# A minibinder at the surface of nucleoside 2-deoxyribosyltransferase

The starting design was a 64-residue minibinder that laid its first two helices against a largely helical patch of a bacterial nucleoside 2-deoxyribosyltransferase. All structures here, and all judgments of whether binding rose, fell or held, were computed rather than measured.

Target sequence: MTHQRRPRIYLAGPEVFLPDARAIGVEKCRLATEAGFEGAFPLDAQLDLARLPPAEQARRISQANEGLMRSCDALIANLTPFRGVSMDSGTAFEVGFMQALGRPLAGYTNVTPDYAATLDGDRADLEIEDFGLAENLMIEVAIAASGCRVVRRAVAAGAELTDLAAFVECLADIARVLAKK

Starting design: SDLDKYSVLEIVLSLIFKSIAEENGDDEEEIQEYIDFFKERNAGKYSEEEFNKIVEEAKKRAKQ

Predicted starting complex, target first:
Amino acid sequence: MTHQRRPRIYLAGPEVFLPDARAIGVEKCRLATEAGFEGAFPLDAQLDLARLPPAEQARRISQANEGLMRSCDALIANLTPFRGVSMDSGTAFEVGFMQALGRPLAGYTNVTPDYAATLDGDRADLEIEDFGLAENLMIEVAIAASGCRVVRRAVAAGAELTDLAAFVECLADIARVLAKK
Amino acid sequence: SDLDKYSVLEIVLSLIFKSIAEENGDDEEEIQEYIDFFKERNAGKYSEEEFNKIVEEAKKRAKQ
Repeated sequence: MTHQRRPRIYLAGPEVFLPDARAIGVEKCRLATEAGFEGAFPLDAQLDLARLPPAEQARRISQANEGLMRSCDALIANLTPFRGVSMDSGTAFEVGFMQALGRPLAGYTNVTPDYAATLDGDRADLEIEDFGLAENLMIEVAIAASGCRVVRRAVAAGAELTDLAAFVECLADIARVLAKK
Repeated sequence: SDLDKYSVLEIVLSLIFKSIAEENGDDEEEIQEYIDFFKERNAGKYSEEEFNKIVEEAKKRAKQ
């Protein structure tokens, strides 16, 4: 054996729901390749699932994404708030899945306020977890325990879901952890 | 943006070198371990000369 294969990174995030999801996935994979990795973007809906009942479509997509995650050495998550004040719930599941496999985790958000600040106008009778974190403590702690951090960047208005400067920082974080194994 | 001006590898290496300097000081052995890791992962993409230039530019950038 003369060469190690490129580490494979699962690219989790809400980008799969965007109109230009395919183009964004191609760009993330290109950046990962340029950094010496193989990106795995879970845009696999190109199977002819439209003919199946919705529950079967969901089952097939779930199985495909879990199989892809098992094939990956690490995960990078886009934690930018999506459809509310918190990250995409599917992405949160994927962080937990890869954590349970013992794989390195990195994450980024393109909005800079603390999570507690985004909740501060919600309901006065609810307890707010205020730990100075960008996202729910379970996500932040999982990322930190794997040896990475949550990267925060302020970006141009309208680019919050798609700006990739913080994603490149996550590639560096993953490289640090993987090189030490 | 930095993605328009520099190679992704230069940016990644500069971030790693800066992190090492902030945590451990300029640990030459640790720095070399990352250089070797990325050289291996990018075998065939750059000539030796091109790769060494990227490394030197990343070191400069990390000190900014």

On binder helix 1, Val8 rested against the target's Glu34, while Val12, Leu15 and Ile16 gathered around its Ala172. The binder's Glu23 and Glu30 formed salt bridges with target Arg176 and Lys180, respectively. Along helix 2, Tyr34, Phe37 and Phe38 covered the target from Ala175 to Ala179, and Arg41 reached its loops at Gln4 and Gly36.

Each trial made one or more replacements in the baseline, the best binder up to that point, and was compared with it.

## The target helix from Val168 to Lys180

Versus the baseline, V12F was predicted to bind far worse. Val12 had sat against target Ala172, and with phenylalanine there the binder could not be placed reliably. An alanine lets a neighbouring helix come very close, so the ring probably lacked room.

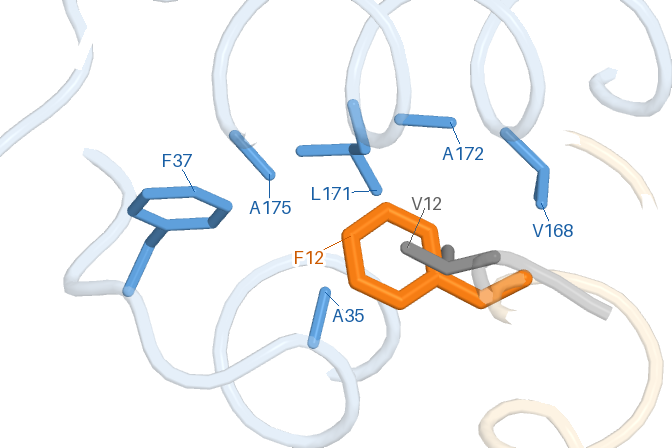
V12F near target Ala35, Val168 and Ala172, with the old side chain gray, the new one orange and target residues blue. Dashes in these pictures mark polar contacts in a single prediction; the discussion ignores those that don't recur across predictions.

The thing to know about L3K, L15F and E30K together was that they greatly weakened the modelled interaction. Leu3, in the binder's opening loop, had touched target Val168, Leu15 had met Glu169 and Ala172, and Glu30 had paired with Lys180. No dependable arrangement emerged afterwards. Reversing a charge opposite a lysine could cause repulsion, but this trial could not single out a cause.

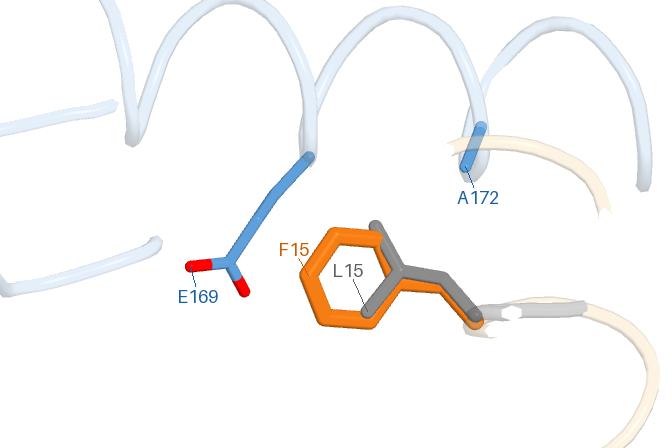
L15F with target Glu169 and Ala172.

With E23Y engineered into helix 1, the target was expected to find the binder a far looser partner. Glu23 had offered a negative charge to target Arg176, which neutral tyrosine could not do. The docking became uncertain, suggesting that the salt bridge mattered or that the ring fitted poorly.

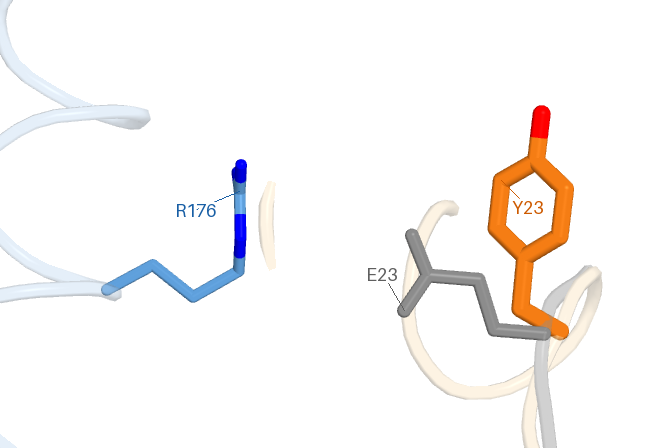
E23Y with target Arg176.

Y34A was assessed next, and the predicted verdict was a gain. Tyr34 had leaned on target Arg176 and Ala179 and hydrogen-bonded to the Arg176 backbone, whereas alanine only grazed Ala179. Elsewhere, binder Ile20 settled against Arg176 and Glu30 against Lys180, although Ile11 left target Val168 and Ser19 lost its hydrogen bond to Arg176. Removing a bulky ring may have let the helices seat better. Y34A entered the baseline.

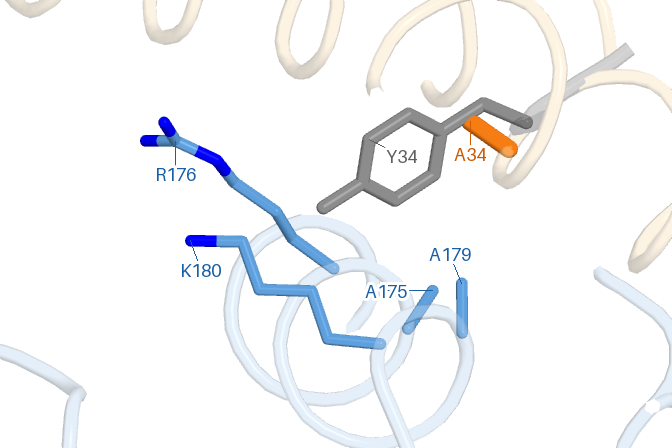
Y34A with target Ala175, Arg176, Ala179 and Lys180.

## Around the target's Ala172 and its N-terminal loop

Compared with that baseline, the combination of L15A, D36Y and E40N bound far worse in the prediction. Ala15 gave up leucine's contact with target Glu169 and scarcely reached Ala172. On helix 2, Tyr36 brushed target Met1 where aspartate had had no steady partner, and Asn40 exchanged faint contacts with Thr2 and Gln4 for one with His3. Lost leucine packing was a plausible cause, though it was not isolated.

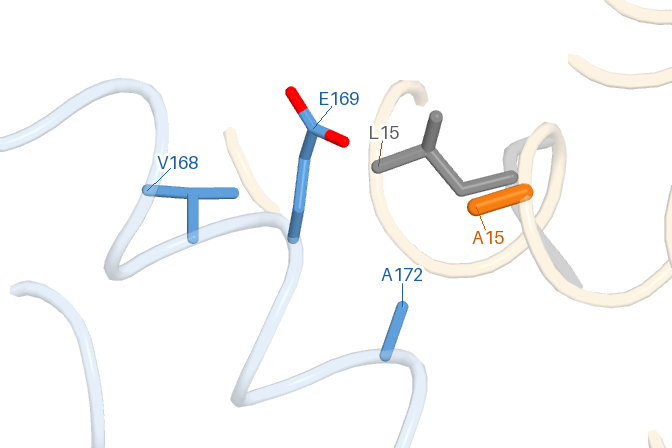
L15A with target Val168, Glu169 and Ala172.

The main point about V12F, tried again with Ala34 present, was that it still sharply weakened the predicted interaction. Valine's fit against target Ala172 again gave way to an uncertain complex. Trimming helix 2 had apparently made no room for a ring on helix 1.

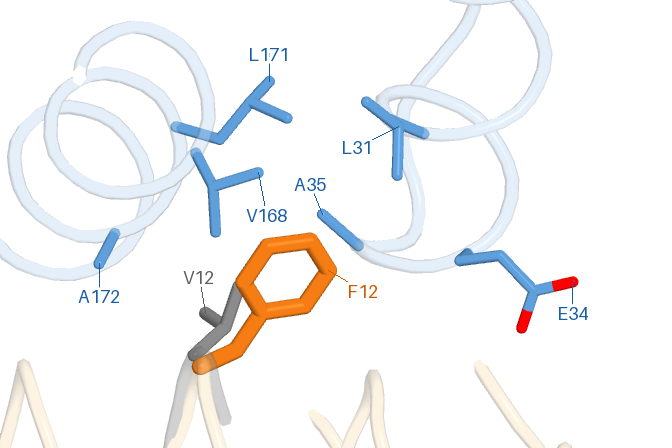
V12F with target Leu31, Ala35, Leu171 and Ala172.

When E40Y was built into helix 2, the target was predicted to find the binder an essentially unchanged partner. Glu40 had only skimmed target Thr2 and Gln4, and tyrosine did much the same while also brushing His3. Binder Leu3 slipped off target Val168. The ring probably buried too little surface to matter, and it was not kept.

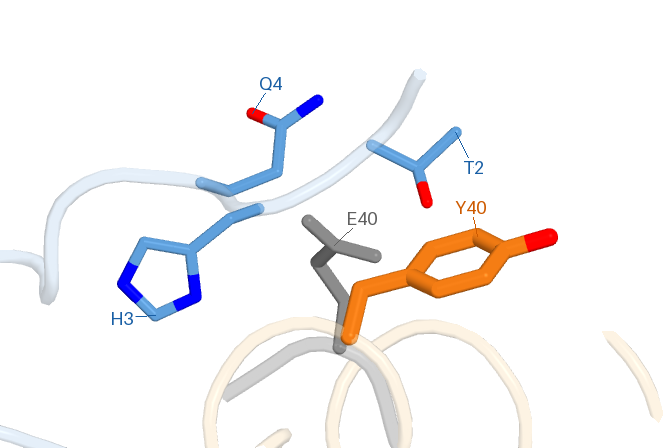
E40Y with target Thr2, His3 and Gln4.

For E40S, the computed verdict was roughly neutral. Serine lay closer against target Gln4 than glutamate had, and their backbones formed a hydrogen bond. Binder Ala43 also met target His3 and Lys45 paired with target Glu34, while Leu3 lost Val168. The added contacts brought no clear advantage, so Glu40 stayed.

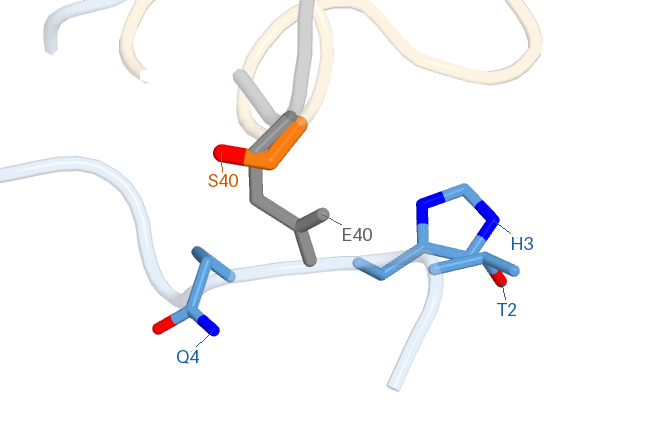
E40S with target Thr2, His3 and Gln4.

Against the baseline, V12Y was modelled as binding far worse. Where valine had nestled on target Ala172, tyrosine left the binder without a credible placement. A ring with a hydroxyl fared poorly just as the plain ring had, supporting the inference that size was the obstacle.

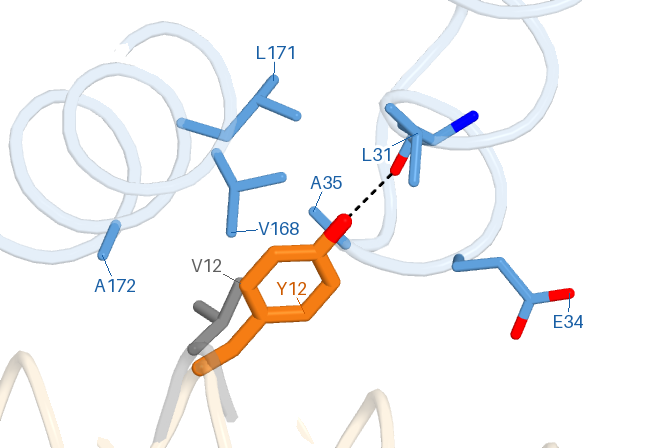
V12Y with target Leu31, Ala35, Leu171 and Ala172.

The lesson of L15Y was that it left the predicted interaction about the same. Tyrosine preserved leucine's contacts with target Glu169 and Ala172 and extended to Val168. Just one helical turn from position 12, there thus seemed to be space for a ring, though no reward for it. The baseline retained Leu15.

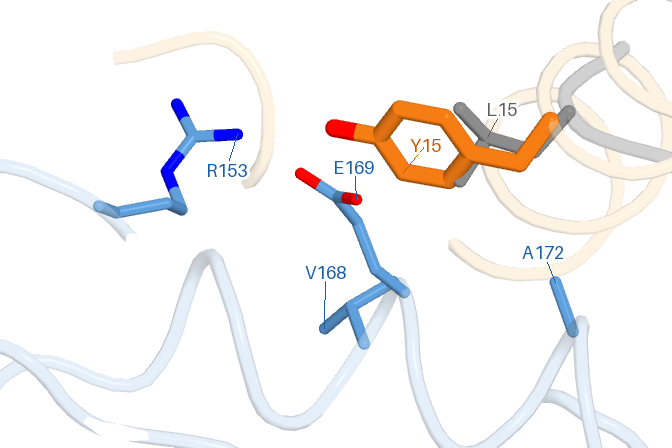
L15Y with target Arg153, Val168, Glu169 and Ala172.

## Binder helix 2 and the loop beyond it

With A34R introduced, the binder was expected to be a much looser partner for the target. Arginine pressed on target Ala179 more fully than alanine had, and binder Leu9 and Ile11 gained contacts. However, Leu3, Ile20 and Glu30 lost their packing against target Val168, Arg176 and Lys180, respectively. Like the original tyrosine, a large side chain here may have hindered seating, and its positive charge near Arg176 could have added a penalty.

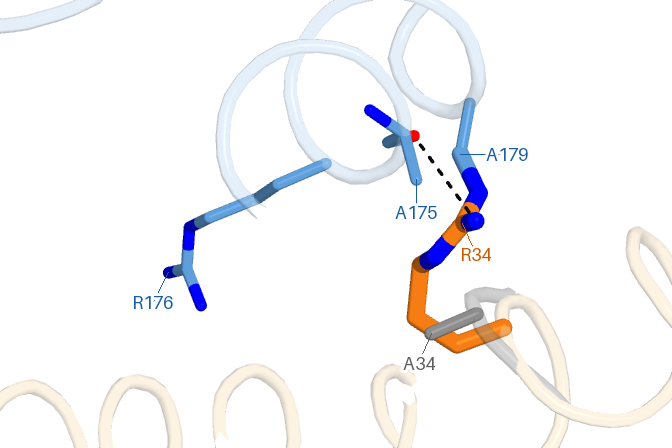
A34R with target Ala175, Arg176 and Ala179.

R41N, K45R and K59F were assessed together, and the predicted verdict was a gain. In the baseline, Arg41 had rested on target Gly36. The shorter asparagine kept that contact, met Pro7 and made a backbone hydrogen bond with Arg6.

In the binder's loop, Lys45 had hardly reached target Glu34, but Arg45 formed a salt bridge with it and hydrogen-bonded to the Thr33 backbone, despite approaching the like charge of target Arg6. Position 59, on helix 3, had no lasting target contact before or after. The new polar contacts may have outweighed packing lost at binder Leu3 and Ile20, but no single replacement could take the credit. All three were carried forward.

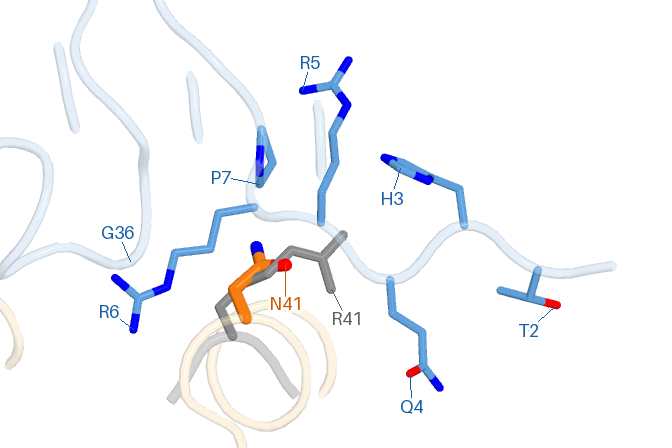
R41N with target Gln4, Arg6, Pro7 and Gly36.

Relative to this new baseline, F37M was predicted to bind far worse. The binder's Phe37 had spanned a hydrophobic patch made of the target's Pro7, Phe37, Ala175, Leu178 and Ala179. Methionine held on to the helical part but lost target Pro7 and Phe37, and new contacts from binder Ser19 and Ile20 to target Arg176 did not compensate. A slender, flexible chain apparently could not stand in for a broad ring.

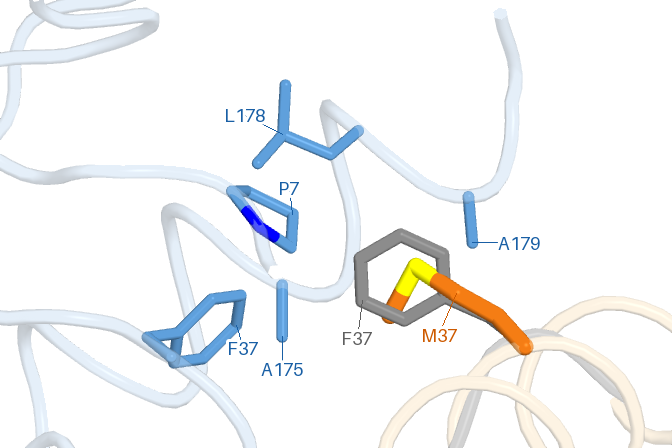
F37M with target Pro7, Phe37, Ala175, Leu178 and Ala179.

What mattered about N42F was that it strengthened the modelled interaction. Near the end of helix 2, Asn42 had made only glancing contact with target Ala35 and Gly36, whereas phenylalanine lay against both and against Glu34. Binder Leu3 regained target Val168 and Asn41 hydrogen-bonded to the Gly36 backbone, although some packing was lost, including that of binder Phe38 on Ala35. A nonpolar side chain probably covered these small residues better than an amide did. Phe42 joined the baseline.

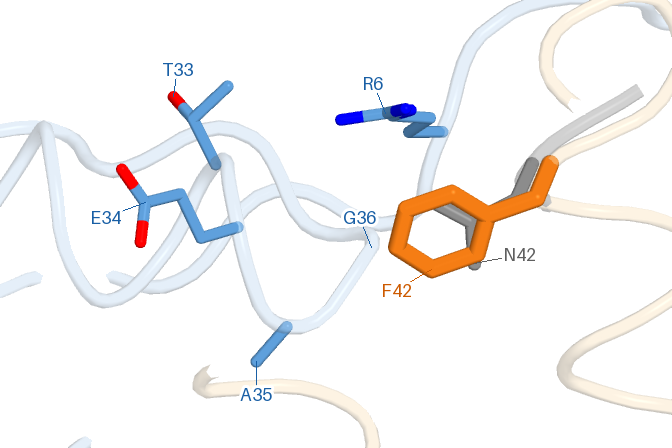
N42F with target Glu34, Ala35 and Gly36.

Once F42L was engineered in, the target was predicted to find the binder a tighter partner. Leucine retained only the contact with target Gly36, and binder Asn41 lost its hydrogen bond to that residue, but Phe38 returned to target Ala35. The smaller side chain may have supplied nonpolar cover without crowding its neighbour. Leu42 was carried forward.

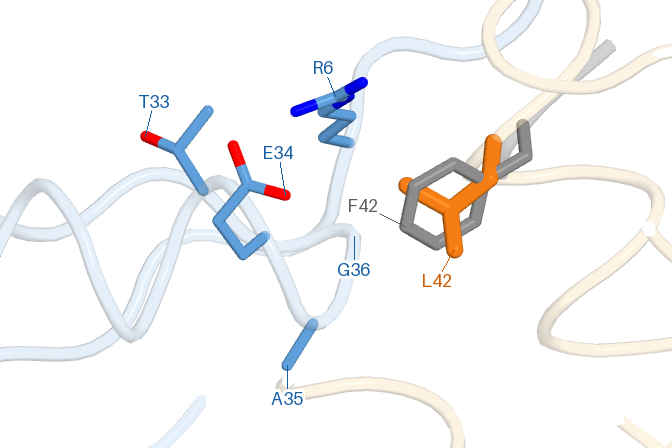
F42L with target Glu34, Ala35 and Gly36.

For F37I, the computed verdict was a large loss. Of the patch that phenylalanine had covered, isoleucine reached only target Ala179. Binder Val8 and Glu30 also lost their packing against target Ala35 and Lys180. As with methionine, hydrophobic character seemed insufficient without the ring's shape, and Phe37 stayed.

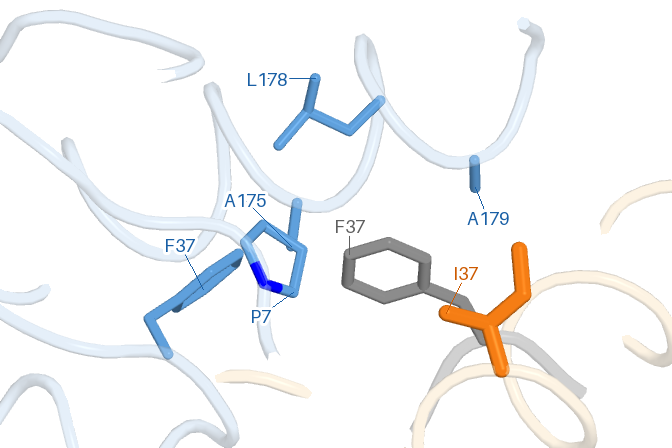
F37I with target Pro7, Phe37, Ala175, Leu178 and Ala179.

## The interface as a whole

The best design overall carried Y34A, R41N, N42L, K45R and K59F. It was predicted to bind far better than the starting design, and its interface was modelled with confidence.

Final design: SDLDKYSVLEIVLSLIFKSIAEENGDDEEEIQEAIDFFKENLAGRYSEEEFNKIVEEAFKRAKQ

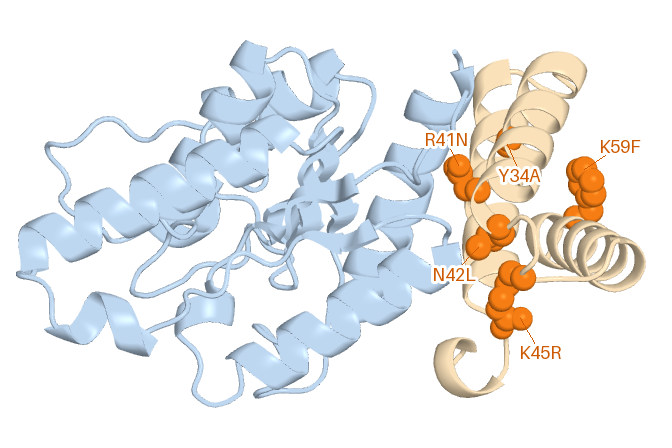
The whole final complex, with the target pale blue, the binder pale orange and side chains that differ from the start as orange spheres.

The predictions favored a binder with phenylalanine at position 37, spanning the target's hydrophobic patch from Pro7 to Ala179, and compact side chains at positions 12 and 34: valine opposite target Ala172 and alanine near Ala179. Position 15 accepted leucine or tyrosine, while leucine suited position 42, beside target Gly36, best of the residues tried.

Around this core, the favored design kept acidic Glu23 and Glu30 facing the target's Arg176 and Lys180. Its Asn41 and Arg45 offered polar partners to target Arg6 and Glu34, although they were tested only together and with K59F. Position 40 appeared tolerant. The predictions argued against rings at position 12, bulky residues at 34, methionine or isoleucine at 37, and exchanging the charge at 23 for tyrosine.